# Shaping a helical minibinder for a v-SNARE domain

The target is the vesicle transport v-SNARE N-terminal domain-containing protein from Liliopsida.

Target sequence: MSEVFEGYAGRYCEISAALSRKCAAASALDGEKKQQKLSEIQADVQESESLIRRMDLEARSMQPSVKAGLLAKLREYKSDLNNVKGEIKRLSAPNAQQATREELLESGMSDTLSHHLIREED

Starting binder sequence: NIRIIIPELRFQLRFARRMLEFVEDMARDSRRGGDLRRQFRRAIDELRDQIREIERLIDAAEDRLN

A model of the two together, with the target as the first chain:
């Protein structure tokens, strides 16, 4: 693997770990805090998509035995980012935030799950 | 509602597991040592921690449903 590819992969790994944590935190937020977190996630997705394109270009110049495997994995990661975009739309729906908050409060688990997810973000 | 939270936790779990697989592949295949390898290892450790916590939350939520 080239040093350029590994540099892009390193940056993608950093963003991906942060993205995973931010998605978890967003599901426990509401109102303006939730919208701000979703905006951060969208920005991270866009940067991740750019890194995947850069890695794709680098992989195309590699030996065929390595190239095919890397391109297949990059396709999977792009699909995962598209799933995150769908999750952003779902979390942005007006009714989902209110219903989730009310149901968590009724269940008695909301404080534990919400505090844990928020603490992981902070 | 617990029934709404479990699908969200399962999405988070799947995403974290795929990210871990990627980072582990990069760490295994990397020809560079030093800072890049340490960066991959830190990401692996963090993702493993996230996965363990998400699994615990799913188990707790499923126990509440039963």
């Amino acid at each position: 693997m080239s040093e350029v590819f590994e540099g892009y992969a390193g940056r993608y790994c950093e963003i991906s770990a942060a993205l995973s944590r931010k998605c978890a935190a967003a599901s426990a937020l509401d109102g303006e805090k939730k919208q701000q977190k979703l905006s951060e996630i969208q920005a991270d997705v866009q940067e991740s998509e750019s890194l995947i394109r850069r890695m794709d270009l680098e992989a195309r110049s590699m030996q065929p035995s390595v190239k095919a495997g890397l391109l297949a994995k990059l396709r999977e990661y792009k699909s995962d980012l598209n799933n995150v975009k769908g999750e952003i739309k779902r979390l942005s729906a007006p009714n989902a935030q209110q219903a989730t908050r009310e149901e968590l409060l009724e269940s008695g688990m909301s404080d534990t799950l919400s505090h844990h997810l928020i603490r992981e973000e902070d | 509602n617990i029934r709404i939270i479990i699908p969200e936790l399962r999405f988070q779990l799947r995403f974290a597991r795929r990210m871990l697989e990627f980072v582990e592949d990069m760490a295994r295949d990397s020809r560079r040592g030093g800072d890049l390898r340490r960066q991959f290892r830190r990401a692996i450790d963090e993702l493993r921690d996230q996965i363990r916590e998400i699994e615990r939350l799913i188990d707790a939520a499923e126990d509440r449903l039963n």

All structures and outcomes here are model predictions, and none has been checked by experiment.

## The alanine on helix 2 and the binder's N-terminal end

Trial 1 makes the binder mutation A43T, which leaves predicted binding essentially unchanged. Ala43, on helix 2, only grazes target Cys13, while the larger threonine rests against it. The closer fit brings no clear benefit, so the starting design remains the running best.

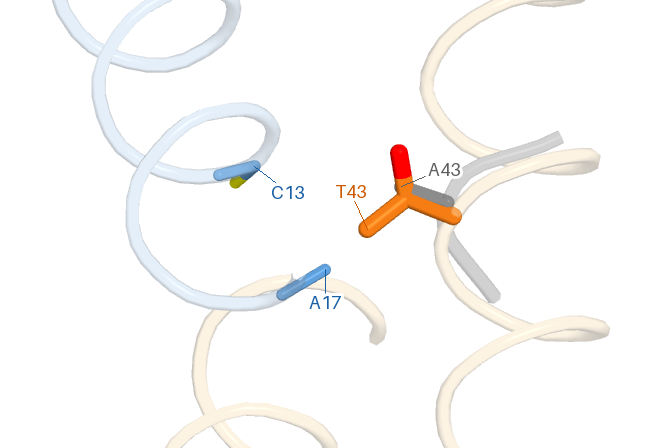
A43T beside target Cys13 and Ala17, with the old side chain in gray, the new one in orange and target residues in blue. Dashes in these pictures mark polar contacts in a single prediction; the text goes by what most predictions agree on, which may be fewer bonds.

Trial 2, N1S, also has little predicted effect on binding. The binder's terminal Asn1 has no lasting partner, whereas serine lies against target Glu103 and hydrogen bonds to it through its own backbone. Contacts also appear elsewhere, including binder Leu57 against target Thr112, but added contacts need not make a better design. Asn1 stays.

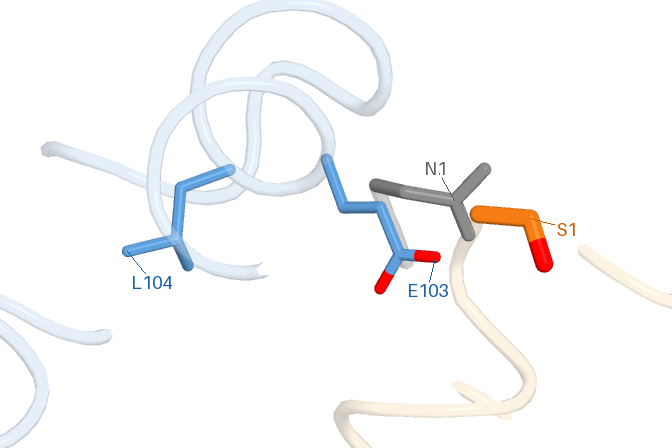
N1S near target Glu103 and Leu104.

In trial 3, E8S leaves expected binding about where it was. Glu8, on helix 1, sits close to the likewise negative target Glu87, and serine replaces that pairing with a hydrogen bond. The exchange looks favorable, but the repulsion may cost little to begin with. The mutation is not kept.

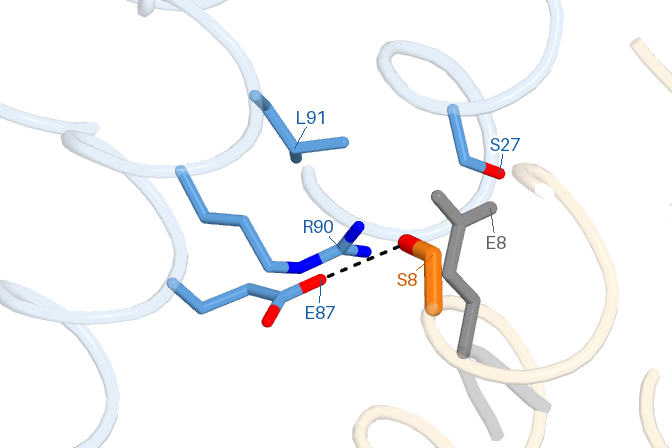
E8S among target Ser27, Glu87, Arg90 and Leu91.

## The face around target Tyr12 and Ser16

Trial 4 combines M19Y, V23Y and Q39H and is predicted to diminish binding. In the running best, Met19 on helix 1 covers target Tyr12 and Ser16, and Val23 meets target Cys13. On helix 2, Gln39 hydrogen bonds to target Glu14 and the backbone of target Gly10. The variant cannot be placed reliably, so its contacts are unknown. Tyrosines a helical turn apart may crowd this face, but the histidine could also be responsible.

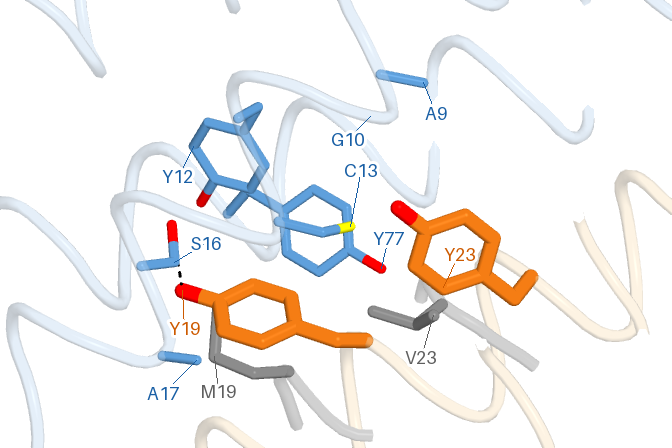
M19Y and V23Y facing target Tyr12, Cys13, Ser16 and Tyr77.

Trial 5 combines M19Q, D25E and E53D and is predicted to boost binding. Gln19 keeps methionine's packing against target Tyr12 and Ser16 and adds hydrogen bonds to them, as suits an amide facing hydroxyl groups. Glu25, longer than aspartate, retains the salt bridge to target Lys73 and now also leans on it. On helix 2, where Glu53 had no regular partner, Asp53 forms a salt bridge with target Arg21 and a hydrogen bond with target His116.

The whole binder also shifts on the target, and no single mutation can be given the credit. All three enter the running best.

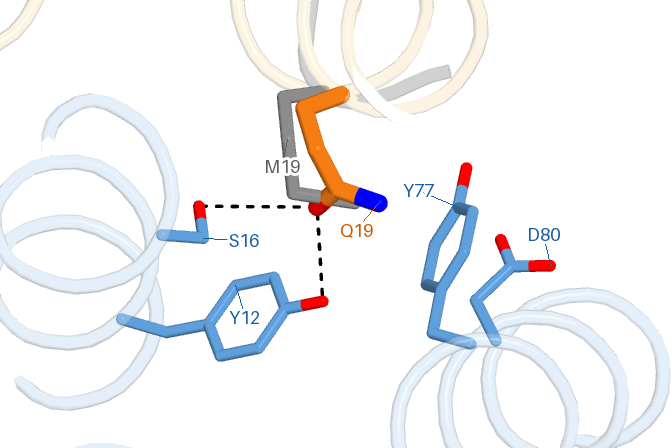
M19Q with target Tyr12, Ser16, Tyr77 and Asp80.

With R18Y, Q19M and L47F, trial 6 is predicted to diminish binding sharply. Arg18 on helix 1 forms salt bridges with target Glu76 and Asp80, and tyrosine still touches the aspartate but offers it no charge. Met19 gives up glutamine's hydrogen bonds, while Phe47 on helix 2 extends leucine's contact with target Ala17 to target Ser16. Lost polar pairing is a plausible cause, though the bulkier phenylalanine may contribute. The set is discarded.

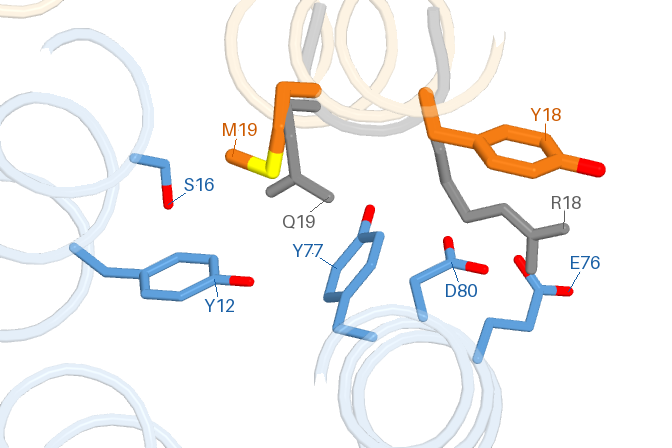
Q19M and R18Y opposite target Tyr12, Ser16, Glu76 and Asp80.

## Helix 2 near target Arg21, and the neighboring chain ends

Trial 7 introduces I2W, E46W and L57W, and predicted binding is greatly diminished. Beforehand, Ile2 at the start of helix 1 brushes target Glu103 and Leu104. On helix 2, Glu46 forms a salt bridge with target Arg21, and Leu57 sits against target Thr112 and Leu113. No dependable arrangement emerges for the variant. The large rings may not fit, but their separate effects are unknown.

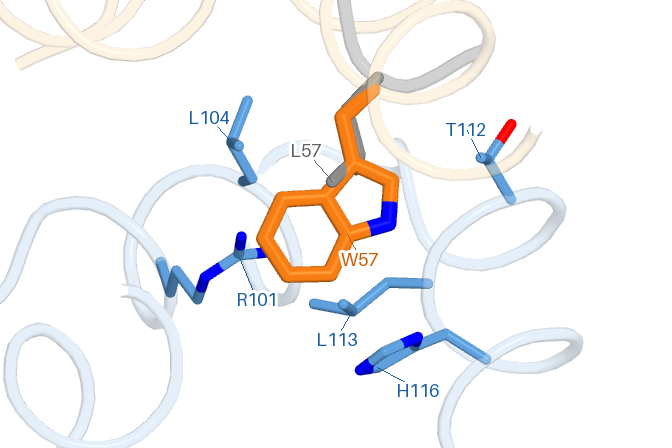
L57W, with the variant overlaid on the earlier pose, near target Leu104, Thr112, Leu113 and His116.

Trial 8 introduces Q50W, which is predicted to boost binding. Gln50 on helix 2 hydrogen bonds to target Ser20 and the backbone of target Ala17, and touches target Arg21. Tryptophan keeps a hydrogen bond to the serine while spreading across target Ser20, Arg21 and Ala24. On helix 1, Gln12 gains hydrogen bonds to that same serine and Phe15 settles against it, although Glu46 on helix 2 loses its salt bridge.

An indole offers both a broad surface and a hydrogen bond donor, which probably suits this partly polar patch. Trp50 joins the running best.

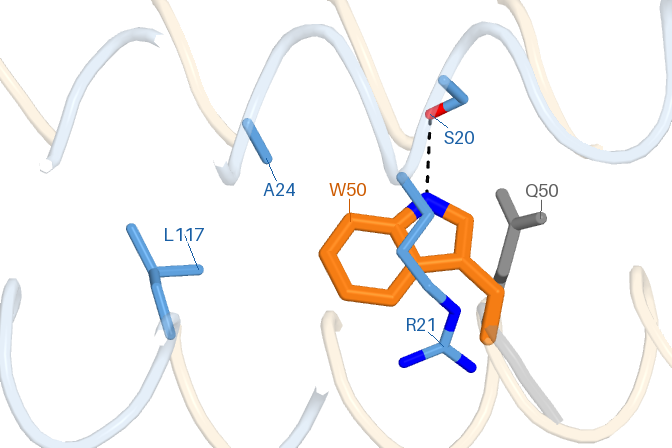
Q50W, with the old binder overlaid on the new pose, beside target Ser20, Arg21, Ala24 and Leu117.

Trial 9 repeats N1S in this new background, and predicted binding holds steady. Asn1 skims target Glu103, and serine again forms a backbone hydrogen bond to it. A bond at a flexible chain end may be worth little, and the mutation is left out.

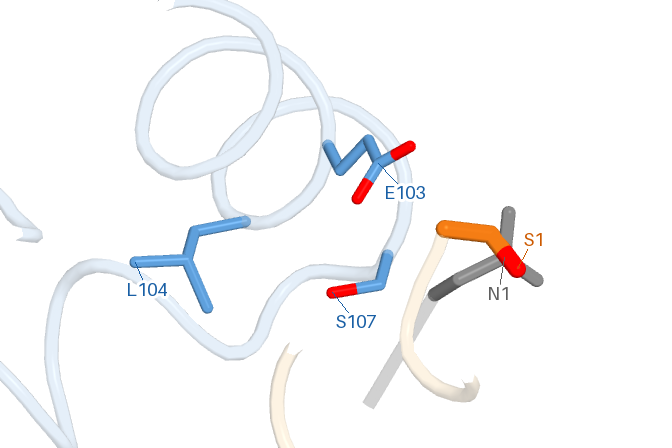
N1S with target Glu103, Leu104 and Ser107.

Together, N1T, L9Y and A43T in trial 10 are predicted to diminish binding. Thr1 meets target Glu103 more fully than asparagine does. Tyr9 on helix 1 just reaches target Ser27, where leucine had no consistent contact, and Thr43 keeps alanine's contact with target Cys13. These local changes do not explain the decline. Elsewhere, binder Glu46 parts from target Ala17 and Ala18, perhaps reflecting a poorer overall fit. None of the mutations is retained.

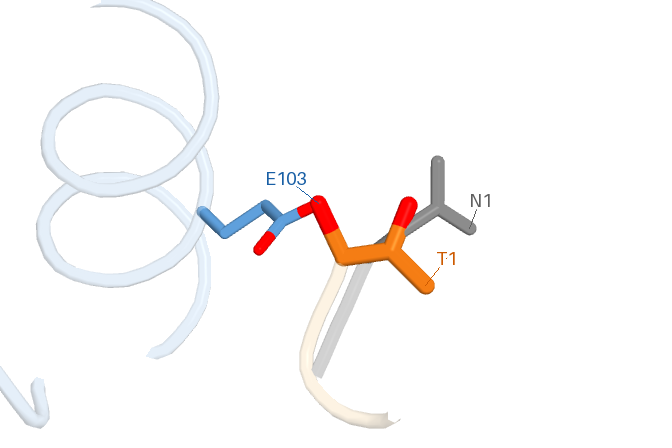
N1T, with the old binder overlaid on the new pose, next to target Glu103.

Trial 11, W50Y, is predicted to diminish binding severely. Tyrosine still lies on target Ser20 and Arg21, but its hydrogen bond goes to the serine's backbone and it misses target Ala24. Binder Gln12 also loses its hydrogen bonds to target Ser20. An aromatic ring alone is apparently insufficient, and the indole's size and donor position seem to matter.

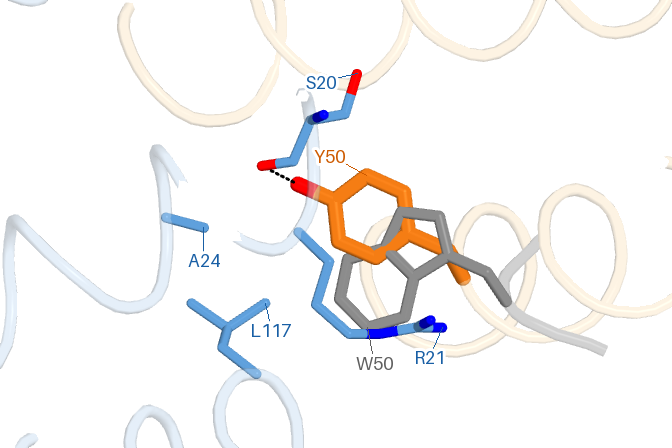
W50Y against target Ser20, Arg21, Ala24 and Leu117.

Trial 12 brings together Q19M, D29R and W50N, which greatly diminish predicted binding. Met19 touches target Ser16 without glutamine's hydrogen bonds. Arg29, at the end of helix 1, keeps aspartate's contact with target Met1 and adds target Leu70. Asn50 hydrogen bonds to target Ser20 but lacks tryptophan's packing, and binder Gln12 again lets go of that serine. The losses at positions 19 and 50 are the likeliest causes, and the running best stands.

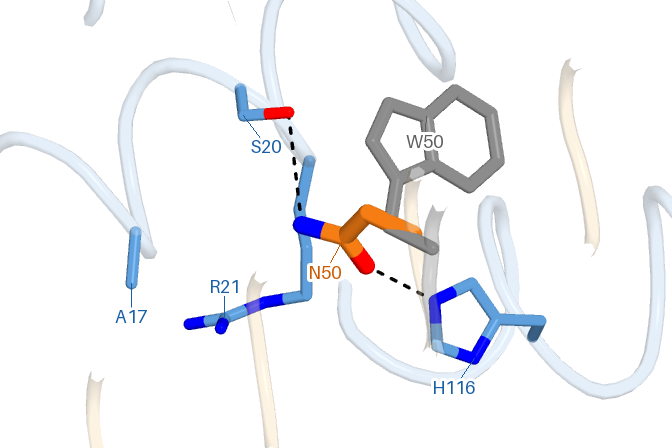
W50N, with the old binder overlaid on the new pose, near target Ala17, Ser20, Arg21 and His116.

## The acidic edge and the middle of the interface

In trial 13, E8Q makes no appreciable difference to predicted binding. Glutamine removes the negative charge near target Glu87 and rests against target Arg90. As with serine, relieving the apparent repulsion gains nothing clear, so Glu8 remains.

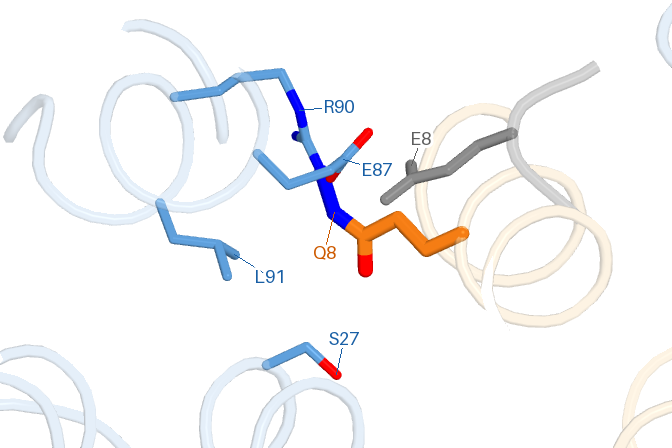
E8Q among target Ser27, Glu87, Arg90 and Leu91.

Trial 14 makes L47Y and is predicted to diminish binding markedly. Leu47 on helix 2 fits against the small target Ala17, whereas the tyrosine variant yields no trustworthy complex. Helices can approach closely at an alanine, so there may be no room for a long, rigid ring. Leucine is kept.

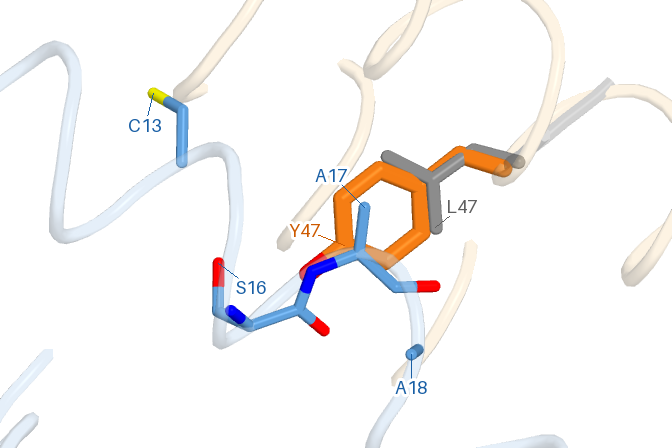
L47Y, with the variant overlaid on the earlier pose, facing target Cys13, Ser16, Ala17 and Ala18.

Trial 15 makes F22Y and is predicted to boost binding. Phe22 on helix 1 contacts target Tyr12, Cys13 and Tyr77. Tyrosine keeps the last of these and reaches target Asp80, with which it forms a hydrogen bond. Binder Met26 leaves target Met1 for Cys13 and Tyr77, while binder Gln19 loses its hydrogen bond to target Ser16. The added hydroxyl probably helps because a carboxylate lies within reach. Tyr22 is carried into the running best.

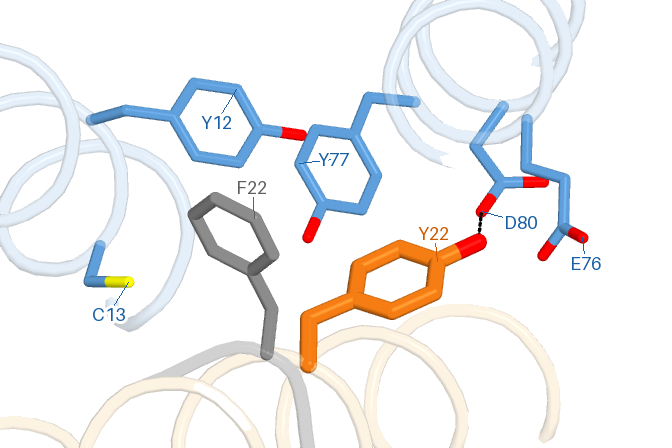
F22Y with target Tyr12, Cys13, Tyr77 and Asp80.

## Helix 2 from target Gly10 to Ala24

Trial 16 combines N1S, Q39W and W50N, and expected binding is strongly diminished. Ser1 makes its familiar backbone hydrogen bond to target Glu103. Trp39 covers target Gly7, Gly10 and Glu14 but forfeits glutamine's hydrogen bonds. Asn50 bonds to target Arg21 and the backbone of target Ala17, while giving up tryptophan's contacts with target Ser20, Ala24 and Leu117. Either helix 2 mutation could be costly, and the set is dropped.

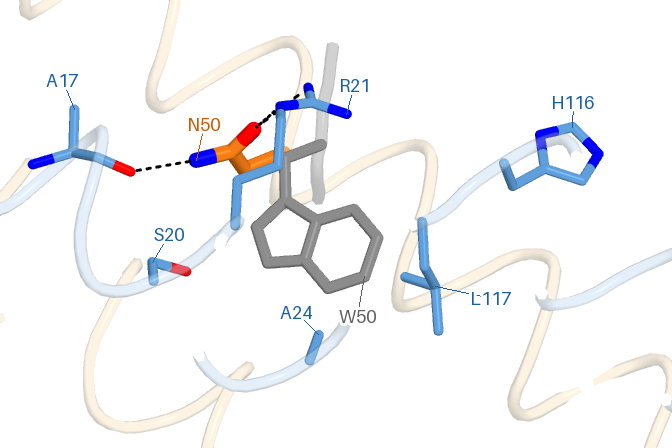
W50N beside target Ala17, Ser20, Arg21, Ala24 and Leu117.

On its own in trial 17, W50N is predicted to diminish binding. Asparagine hydrogen bonds to target Ser20 and touches target Arg21, but falls short of target Ala24 and Leu117. Binder Gln12 loses its bonds to the serine as well. Polar contacts at position 50 seem unable to replace the ring's coverage. The decline is milder than in trial 16, which suggests an additional cost from Q39W there, since N1S alone is neutral in earlier backgrounds.

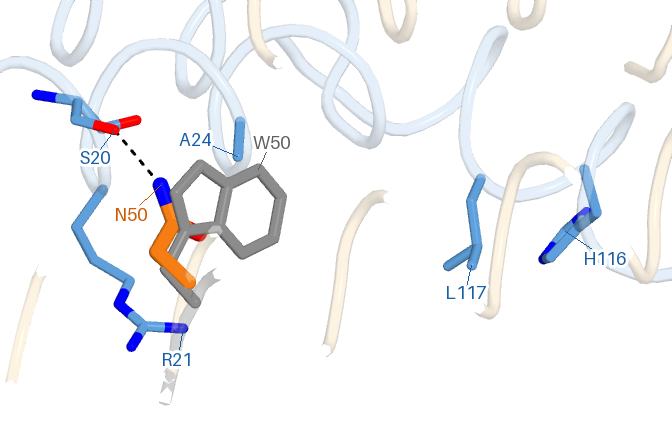
W50N with target Ser20, Arg21, Ala24, His116 and Leu117.

Trial 18, Q39Y, is predicted to diminish binding steeply. Gln39 fits against target Gly10 and Glu14, bonding to the backbone of the first and the side chain of the second. With tyrosine, the binder's placement is too uncertain to assign contacts. A slim, flexible amide probably reaches the backbone exposed at a glycine more easily than a ring can, so Gln39 stays.

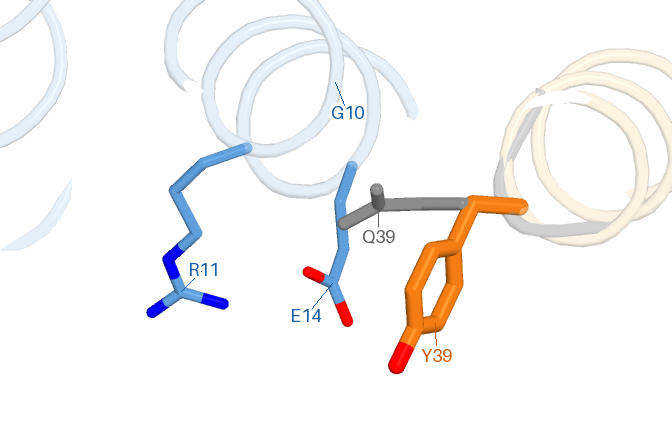
Q39Y, with the variant overlaid on the earlier pose, near target Gly10, Arg11 and Glu14.

## The interface as a whole

The best design overall comes from trial 15. It carries M19Q, F22Y, D25E, Q50W and E53D, and is predicted to bind far better than the starting design, with a confidently modelled interface.

Final binder sequence: NIRIIIPELRFQLRFARRQLEYVEEMARDSRRGGDLRRQFRRAIDELRDWIRDIERLIDAAEDRLN

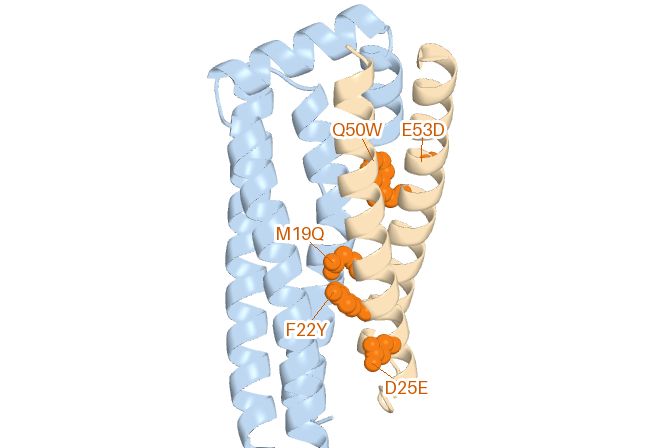
The final complex, with the target in pale blue, the binder in pale orange and side chains that differ from the start as orange spheres.

On helix 1, the predictions favor side chains that combine packing with a matched polar group. The clearest is Tyr22, against target Tyr77 and Asp80. Gln19 at target Tyr12 and Ser16, Glu25 at target Lys73, and Arg18 at target Glu76 and Asp80 fit the same pattern, though they are varied only alongside other mutations. Phe11 and Phe15, never mutated, add hydrophobic packing.

On helix 2, the predictions favor tryptophan at position 50, hydrogen bonded to target Ser20 and spread over target Arg21, Ala24 and Leu117. They also favor keeping the amide of Gln39 and the aliphatic Leu47. Asp53 supplies a negative charge for target Arg21, although its individual contribution is unresolved.

The predictions argue against tyrosine or asparagine in place of Trp50, and against aromatic rings at binder positions 39 and 47. Sets of several bulky mutations also fare poorly, while single changes at positions 1, 8 and 43 offer little. In these models, added size helps where the target appears to offer both room and a hydrogen bond partner.